The target is an anti-sigma-factor antagonist from Actinobacillus delphinicola, and the sequence shown may be only one domain of it.

Target sequence: MQPSHPLCWDVITQDGNTHIYLNGELSRNTLMPLWDIYKKVEKEFFPPNPHIVWHFDKIVQLDSAGFALLCDFLHAGEQRGTQQIATCSPQFLTLADLFGLTSWMKGFLPATT
Starting binder, a 66-residue minibinder and the first reference: GRSPKEIAKAYIEEIKIYYEEPGDELALYLALKAARYADEDVKKEFYKLLEENGLTEVYEETMKKN

Folding the sequences together gives this model.
Amino acid sequence: MQPSHPLCWDVITQDGNTHIYLNGELSRNTLMPLWDIYKKVEKEFFPPNPHIVWHFDKIVQLDSAGFALLCDFLHAGEQRGTQQIATCSPQFLTLADLFGLTSWMKGFLPATT
Amino acid sequence: GRSPKEIAKAYIEEIKIYYEEPGDELALYLALKAARYADEDVKKEFYKLLEENGLTEVYEETMKKN
Repeated sequence: MQPSHPLCWDVITQDGNTHIYLNGELSRNTLMPLWDIYKKVEKEFFPPNPHIVWHFDKIVQLDSAGFALLCDFLHAGEQRGTQQIATCSPQFLTLADLFGLTSWMKGFLPATT
Repeated sequence: GRSPKEIAKAYIEEIKIYYEEPGDELALYLALKAARYADEDVKKEFYKLLEENGLTEVYEETMKKN
């Protein structure tokens, strides 16, 4: 089955920051190829001593499995450097609250949500 | 808010969903791993509920494989 919004991502380095954009569907149906690529090209996501700026607002469909994958990315980013979530959707925030993860994410979450 | 036990129950229900479906092994792993980022009181309740629901072995095998 093919999703109507395939998952895509872009990594852009600008002004010393690594910007990671995710868009489309991030769910149990779409996450396997991203997980596979992440494992193989982790260095592309996380260069030495990075500051990562995550952009989640274009994820148009997010389920709990996709959310959990993002948590794993945030954990990995936390271990390698500093990070922030510049944008996210109400779906992301709802899942973070449901699973009791907002206190862990407090330093990463956008200040204006 | 929601109590640590109520939060832990949400994790348990997600695990039950993913455990029943063949091919959802990565989703199961990620759901189990996400609970480890929660506050300590939530984690304590989560581990209790794993045992109460007979899921401790599923947890251990899944984390070992990944």

Everything below is computed: both the structures and the verdicts on each mutant come from a model's predictions, not from an assay.

Problem: Lys33 sits on the binder's second helix, where it lies against the target's Asp72 and forms a salt bridge with it. A mutant carries phenylalanine in place of Lys33. Is this change harmful or helpful to the complex with the target?

Solution: Harmful, by prediction; the reference stays as it was. Phe33 still touches Asp72 and also reaches the target's Cys71 and His75. Nearby, the binder's Tyr37 trades its hydrogen bond to Asp72 for one to His75 and loses contact with Cys71, while the binder's Asp39 loses its hydrogen bond to the target's Ser103. The likely reason is charge: phenylalanine adds nonpolar surface but cannot pair with an acidic residue as lysine does.

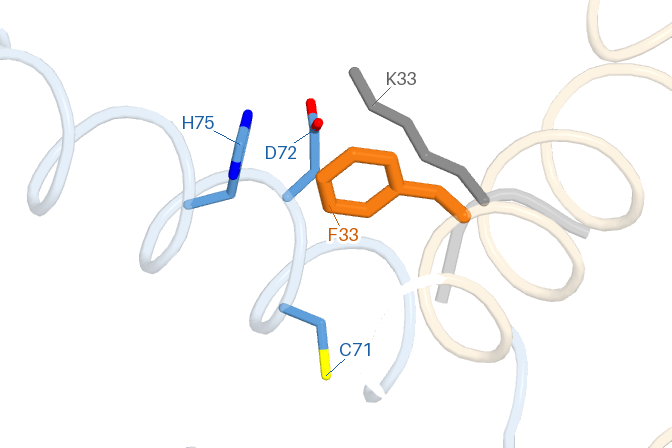
Phenylalanine in place of Lys33, with the original side chain in gray, the new one in orange and the target's Cys71, Asp72 and His75 in blue. Only one of the repeated predictions is pictured each time, with dashes for its possible hydrogen bonds; only those that persist from model to model count as bonds in the text.

Problem: Arg2 is in the loop at the start of the binder. Its side chain hydrogen-bonds to the backbone of the target's Asp97 and Leu98 and rests against Leu98. The next mutant has leucine in place of Arg2. Would this disrupt binding to the target?

Solution: No, predicted binding looks undisturbed, and the reference is kept. Leu2 holds on to Leu98 but gives up both hydrogen bonds, and the binder's Leu30 loses its contact with the target's Ala68. Perhaps the nonpolar contact with Leu98 makes up for the missing polar ones.

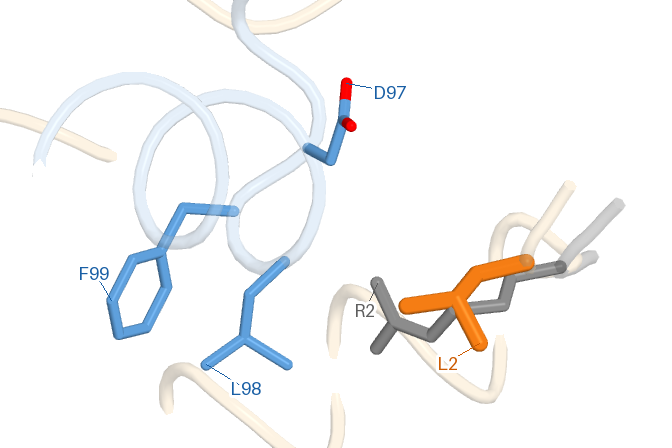
Leucine in place of Arg2, near the target's Asp97, Leu98 and Phe99.

Problem: Lys64 lies on the binder's last helix, close to the end of the chain, and has no steady contact with the target. Rate arginine in place of Lys64 as a modification to the binder's binding.

Solution: Beneficial, most likely: this mutant is predicted to be better and becomes the new reference. Arg64 has no steady contact with the target either, and both side chains are positively charged. The contacts do not explain the gain.

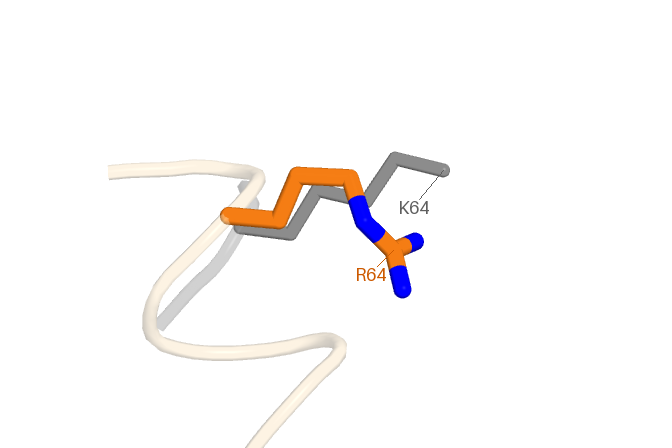
Arginine in place of Lys64, with no target residue close enough to be drawn.

Problem: Ala38 is in the loop after the second helix, where it only grazes the target's Phe99, Gly100 and Leu101. A mutant of the new reference has leucine in place of Ala38. Is the larger side chain harmful or helpful to the complex?

Solution: Harmful, by prediction, so the reference does not change. Leu38 makes fuller contact with Gly100 and Leu101, but other binder residues lose ground: Glu14 its contact with the target's Ser64, Tyr18 with Ala65 and Tyr29 with Trp35. Leucine is much bulkier than alanine, and the space it needs may come at its neighbors' expense.

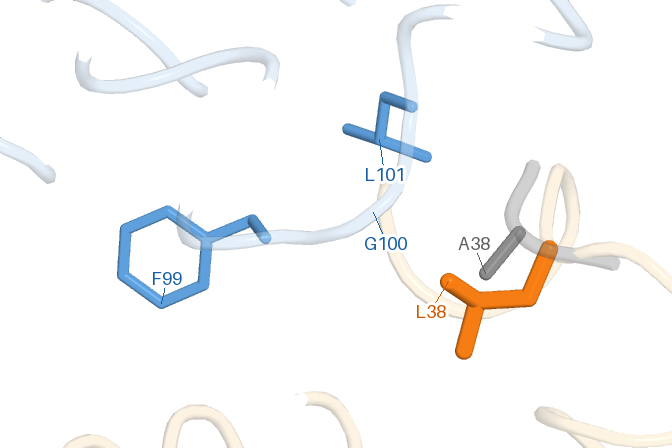
Leucine in place of Ala38, beside the target's Phe99, Gly100 and Leu101.

Problem: This mutant makes three changes at once. Lysine takes the place of Glu14, a first-helix residue that hydrogen-bonds to the target's Ser64 and touches Ser64 and Phe99. Histidine takes the place of Tyr18, on the same helix, which lies against the target's Arg28 and Ala65 and hydrogen-bonds to Ser64 and to the backbone of Ala65. Isoleucine takes the place of Leu30, on the second helix, which meets the target's Leu31, Trp35 and Leu69. Would the trio disrupt binding?

Solution: Yes, predicted binding is badly disrupted, and the reference stands. Lys14 keeps only Phe99, His18 has no more than a slight touch on Arg28, and Ile30 sits against Ala68 and Leu69. The loss of every hydrogen bond to Ser64 and Ala65 probably matters, but the three changes came together, so no one of them can be blamed.

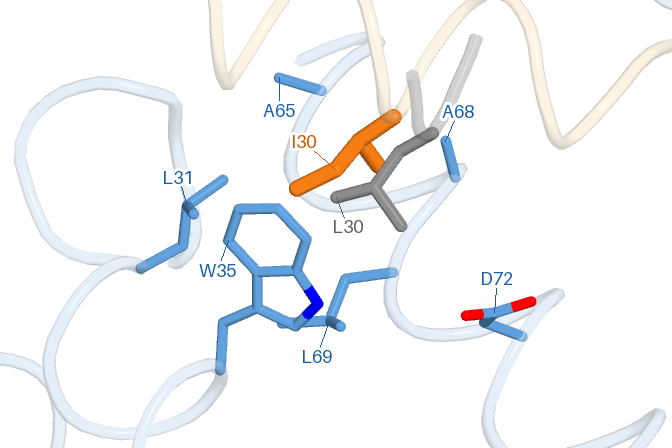
Isoleucine in place of Leu30, among the target's Leu31, Trp35, Ala65, Ala68, Leu69 and Asp72.

Problem: Tyr37, near the end of the second helix, lies against the target's Cys71, His75 and Trp104 and hydrogen-bonds to Asp72. Rate leucine in place of Tyr37 as a modification to the binder's binding.

Solution: Beneficial, most likely. The mutant is predicted to be better and is now the reference. Leu37 keeps all three neighbors and loses only the hydrogen bond. The binder's Leu30 gains contact with Asp72, while its Tyr18 loses Ala65. One inference is that this mostly nonpolar spot has little use for tyrosine's polar hydroxyl.

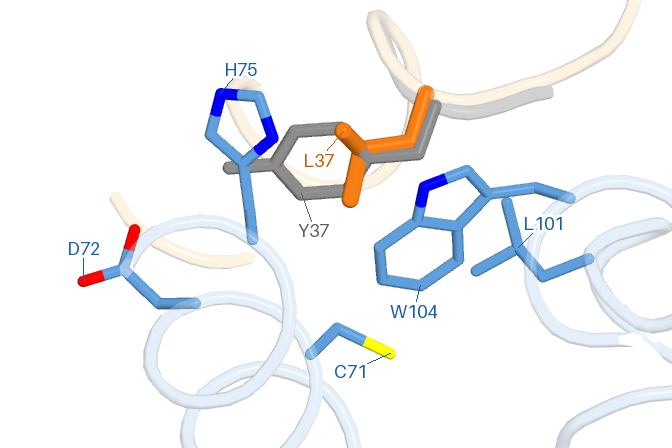
Leucine in place of Tyr37, facing the target's Cys71, Asp72, His75, Leu101 and Trp104.

Problem: Three changes again, now on the Leu37 reference. Methionine replaces Arg2, with its hydrogen bonds to the backbone of the target's Asp97 and Leu98. Lysine replaces Glu21, a loop residue that makes slight contact with the target's Arg28. Arginine replaces Leu26, a second-helix residue set against the target's Leu31, Met32 and Trp35. Is the combination harmful or helpful?

Solution: Harmful, and by a wide margin in the prediction; the reference holds. Met2 still touches Leu98, and Lys21 has no steady contact. Arg26 keeps Met32 and Trp35 and gains a salt bridge with the target's Asp36, but it also comes near the like-charged Lys39 of the target. Putting a charge into a nonpolar patch is a plausible cause, though the other two changes may contribute.

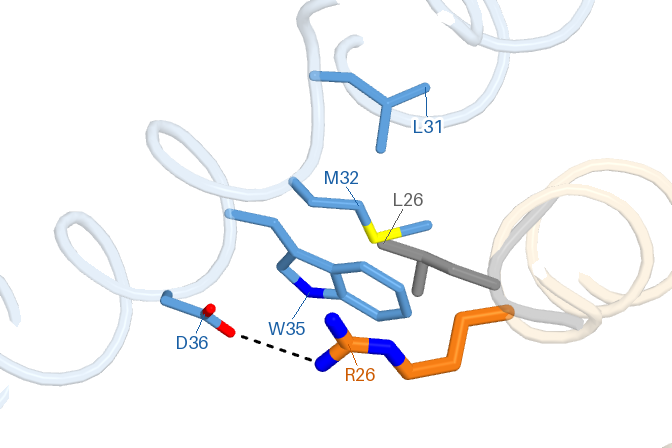
Arginine in place of Leu26, near the target's Leu31, Met32, Trp35 and Asp36.

Problem: The next mutant has histidine in place of Leu26, which lies against the target's Leu31, Met32 and Trp35; phenylalanine in place of Lys33, which forms a salt bridge with Asp72; and phenylalanine in place of Asp39, a loop residue hydrogen-bonded to Ser103. Would these changes disrupt binding to the target?

Solution: Yes, the prediction is far worse, and the reference is unchanged. His26 loses Leu31, Phe33 touches Asp72 and His75 without a salt bridge, and Phe39 finds no steady partner. Elsewhere in the binder, Arg2 gains a salt bridge with Asp97 but loses its bond to the Leu98 backbone, Tyr18 regains Ala65, Leu30 loses Asp72 and Leu37 loses His75. Phenylalanine at 33 was already predicted harmful on its own, in the starting design, so it probably accounts for part of this drop; the shares of the other two are unknown.

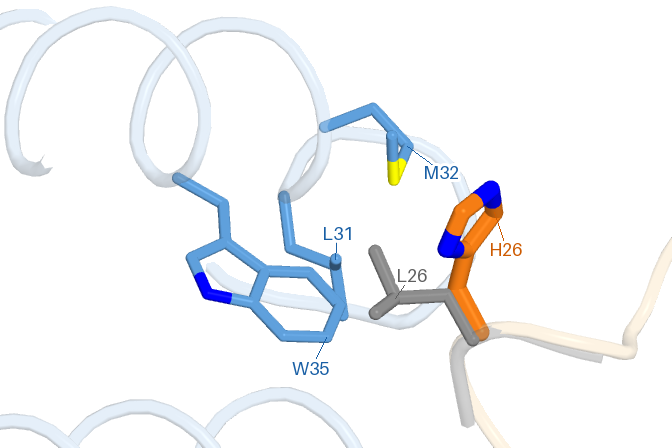
Histidine in place of Leu26, against the target's Leu31, Met32 and Trp35.

Problem: Tyr11, on the first helix, lies against the target's Phe99 and hydrogen-bonds to that residue's backbone. Rate phenylalanine in place of Tyr11 as a modification to the binder's binding.

Solution: Neutral, most likely, so the reference remains. Phe11 gives up the hydrogen bond, stays against Phe99 and also touches the target's Leu101. The aromatic ring is kept, which may be what counts most beside another aromatic residue.

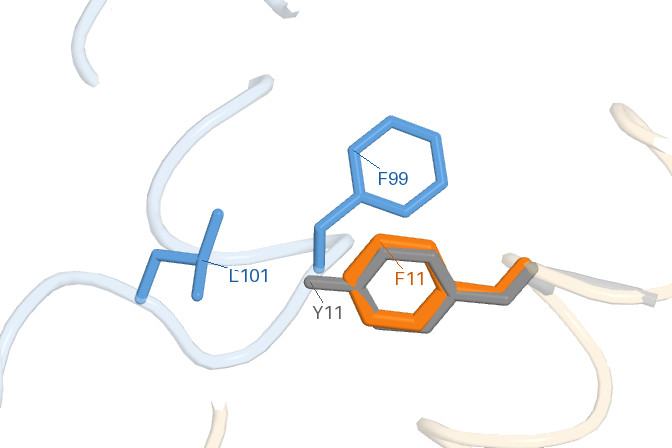
Phenylalanine in place of Tyr11, next to the target's Phe99 and Leu101.

Problem: Back to Arg2, which hydrogen-bonds to the backbone of Asp97 and Leu98 and touches Leu98. This mutant has proline in its place. Is the change harmful or helpful to the complex?

Solution: Neither; it is predicted to be roughly neutral, and the reference is kept. Pro2 touches Asp97 instead of Leu98, and the binder's Glu14 loses its hydrogen bond to Ser64. As with leucine at this position, losing arginine's hydrogen bonds seems to cost little.

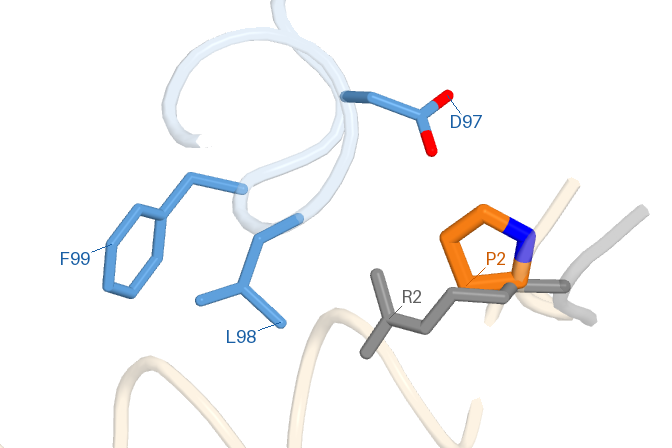
Proline in place of Arg2, near the target's Asp97, Leu98 and Phe99.

Problem: Ile7, on the first helix, sits against the target's Phe99 and Gly100. A mutant has valine in place of Ile7. Would it disrupt binding to the target?

Solution: No, predicted binding looks undisturbed, and the reference stays. Val7 touches the same two residues. The binder's Arg2 swaps its hydrogen bonds to the backbone of Asp97 and Leu98 for a salt bridge with Asp97. Valine is only slightly smaller than isoleucine and just as nonpolar, which fits the small effect.

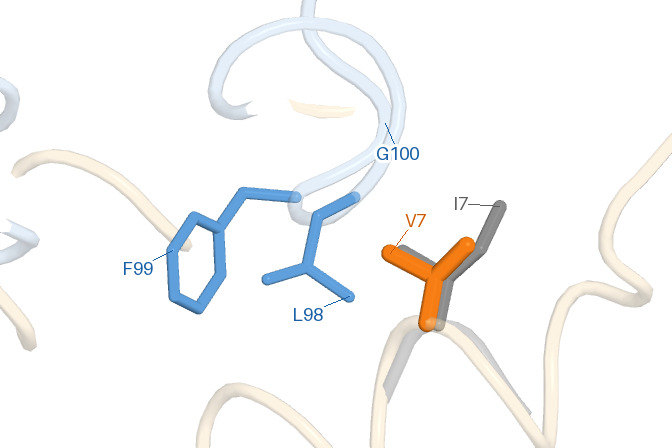
Valine in place of Ile7, against the target's Leu98, Phe99 and Gly100.

Problem: Another trio. Glutamine replaces Glu14, which hydrogen-bonds to Ser64 and touches Ser64 and Phe99. Alanine replaces Glu20, a first-helix residue without steady target contact. Threonine replaces Ala38, which just brushes Gly100 and Leu101. Rate the set as a modification to the binder's binding.

Solution: Neutral, most likely, and the reference does not move. Gln14 keeps every contact Glu14 had, Ala20 still has none, and Thr38 settles against Leu101. The binder's Arg2 loses its hydrogen bond to the Asp97 backbone. Glutamine is uncharged but still polar, which may be enough beside a serine, although small effects could be canceling within the set.

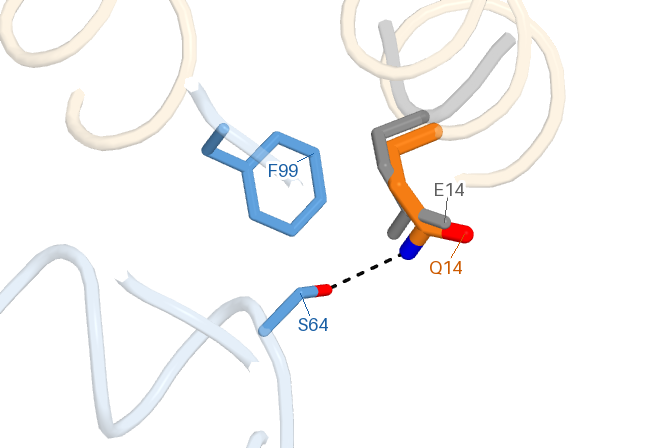
Glutamine in place of Glu14, beside the target's Ser64 and Phe99.

Problem: This mutant has tyrosine in place of Asp24, a loop residue in a salt bridge with the target's Arg28; serine in place of Lys33, in a salt bridge with Asp72; and phenylalanine in place of Leu37, which lies against Cys71, His75 and Trp104. Are the changes harmful or helpful to the complex?

Solution: Harmful, by prediction, and the reference is retained. Tyr24 lies against Arg28 and hydrogen-bonds to the target's Asn29, Ser33 hardly meets Asp72, and Phe37 keeps all of Leu37's neighbors. The binder's Tyr18 regains Ala65. Two salt bridges are gone, a likely source of the loss, but the set does not show which change matters most.

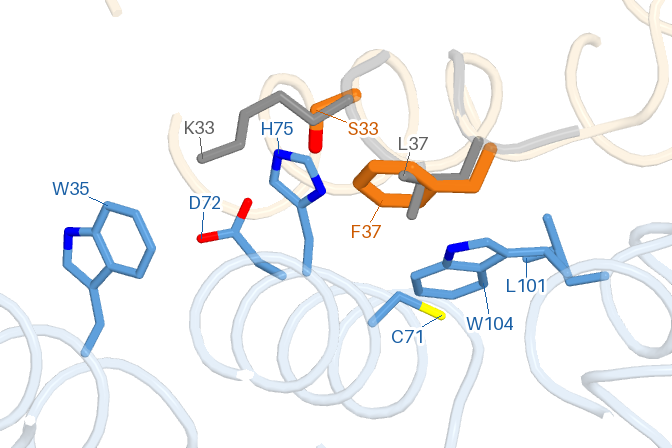
Phenylalanine in place of Leu37 and serine in place of Lys33, near the target's Trp35, Cys71, Asp72, His75, Leu101 and Trp104.

Problem: Here methionine replaces Arg2, which bonds to the backbone of Asp97 and Leu98; arginine replaces Tyr11, which touches Phe99 and bonds to its backbone; and methionine replaces Leu30, which lies against Trp35, Ala68, Leu69 and Asp72. Would this trio disrupt binding?

Solution: Yes, binding is predicted to be weaker, and the reference stands. Met2 has only a light touch on Leu98, Arg11 stays on Phe99 but bonds to the Leu98 backbone, and Met30 keeps all its neighbors. The binder's Ala34 gains Ala68 and Phe99, and Asp39 gains a backbone-to-backbone hydrogen bond with Gly100. Against that, Ala10 loses Leu98 and Phe99, and Glu14 loses contact with Ser64. A charged side chain in place of an aromatic one at 11 may be part of the cause, but nothing here isolates it.

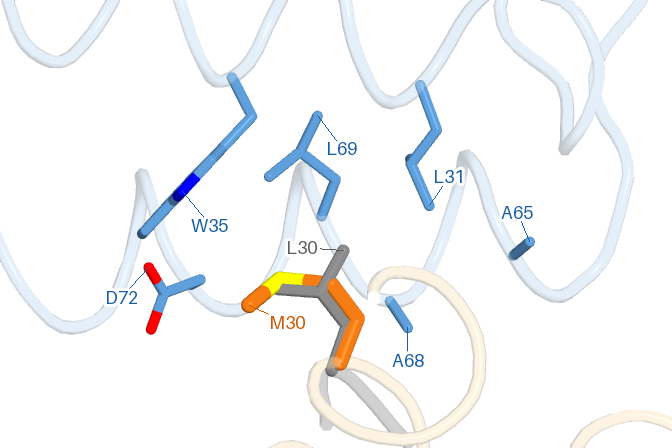
Methionine in place of Leu30, among the target's Leu31, Trp35, Ala65, Ala68, Leu69 and Asp72.

Problem: The next mutant has phenylalanine in place of Tyr11, which touches Phe99 and bonds to its backbone; asparagine in place of Glu21, which makes slight contact with Arg28; and valine in place of Ala31, a second-helix residue that just reaches Ala68. Rate the set as a modification to the binder's binding.

Solution: Beneficial, most likely; the mutant is predicted to be better and becomes the reference. Phe11 stays on Phe99, Asn21 still only skims Arg28, and Val31 lightly meets Ser64, Ala65 and Ala68. In the binder, Tyr18 regains Ala65, Leu30 swaps Asp72 for Leu31, and Ala34 gains Ala68. Phenylalanine at 11 was neutral alone, so the gain may come from the other two changes or from the combination. Removing a negative charge at 21 is not an obvious help near an arginine; valine's extra nonpolar surface is easier to credit, but this remains a guess.

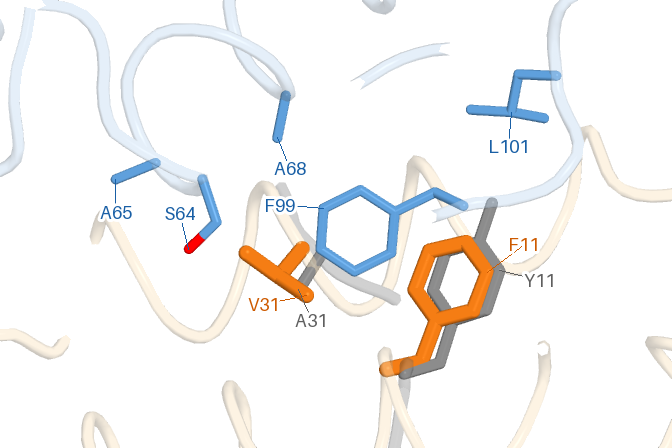
Phenylalanine in place of Tyr11 and valine in place of Ala31, near the target's Ser64, Ala65, Ala68, Phe99 and Leu101.

Problem: Leu37 lies against Cys71, His75 and Trp104. A mutant of the newest reference has phenylalanine in place of Leu37. Is this change harmful or helpful to the complex?

Solution: Neither; it is predicted to be roughly neutral, and the reference is kept. Phe37 touches the same three residues. Leucine and phenylalanine are both nonpolar, and the site seems to accept either.

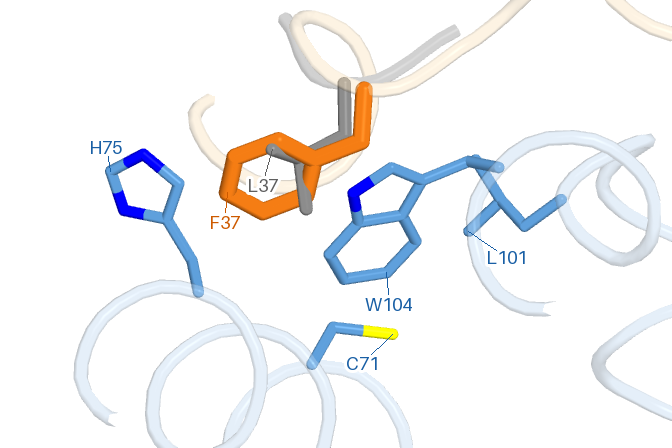
Phenylalanine in place of Leu37, facing the target's Cys71, His75, Leu101 and Trp104.

The best design overall is therefore the last reference, which carries Phe11, Asn21, Val31, Leu37 and Arg64. It is predicted to be far better than the starting design.

Final design: GRSPKEIAKAFIEEIKIYYENPGDELALYLVLKAARLADEDVKKEFYKLLEENGLTEVYEETMRKN

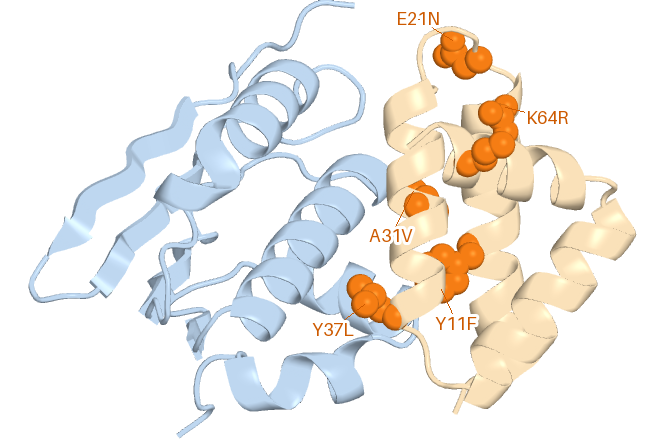
The whole final complex, with the target in pale blue, the binder in pale orange and the side chains that differ from the start shown as orange spheres.

What does this target want from a binder? The predictions favor a nonpolar core with a few well-placed polar contacts around it. On the binder's first helix, position 7 needs a branched nonpolar side chain, with isoleucine and valine about equal, and position 11 suits an aromatic one against the target's Phe99. On the second helix, position 37 favors a nonpolar side chain, leucine or phenylalanine, against Cys71, His75 and Trp104. Leucine at 26 looks worth keeping against Leu31, Met32 and Trp35, since both mutants that put a polar or charged residue there fared far worse, though always alongside other changes.

Charge matters most clearly at position 33, where lysine faces Asp72: phenylalanine alone was harmful, and both sets that removed the lysine also lost ground. Asp24, opposite Arg28, is probably worth keeping for a similar reason, and so are Glu14 and Tyr18 near Ser64, with glutamine a possible substitute at 14. The evidence for these comes only from combined changes. Position 2 is forgiving, as leucine and proline each did about as well as arginine.

What to avoid is bulk at position 38, where leucine was harmful, and trading the lysine at 33 for nonpolar surface. The benefit of arginine at 64 is predicted but unexplained, so it is a result to test rather than a rule to reuse.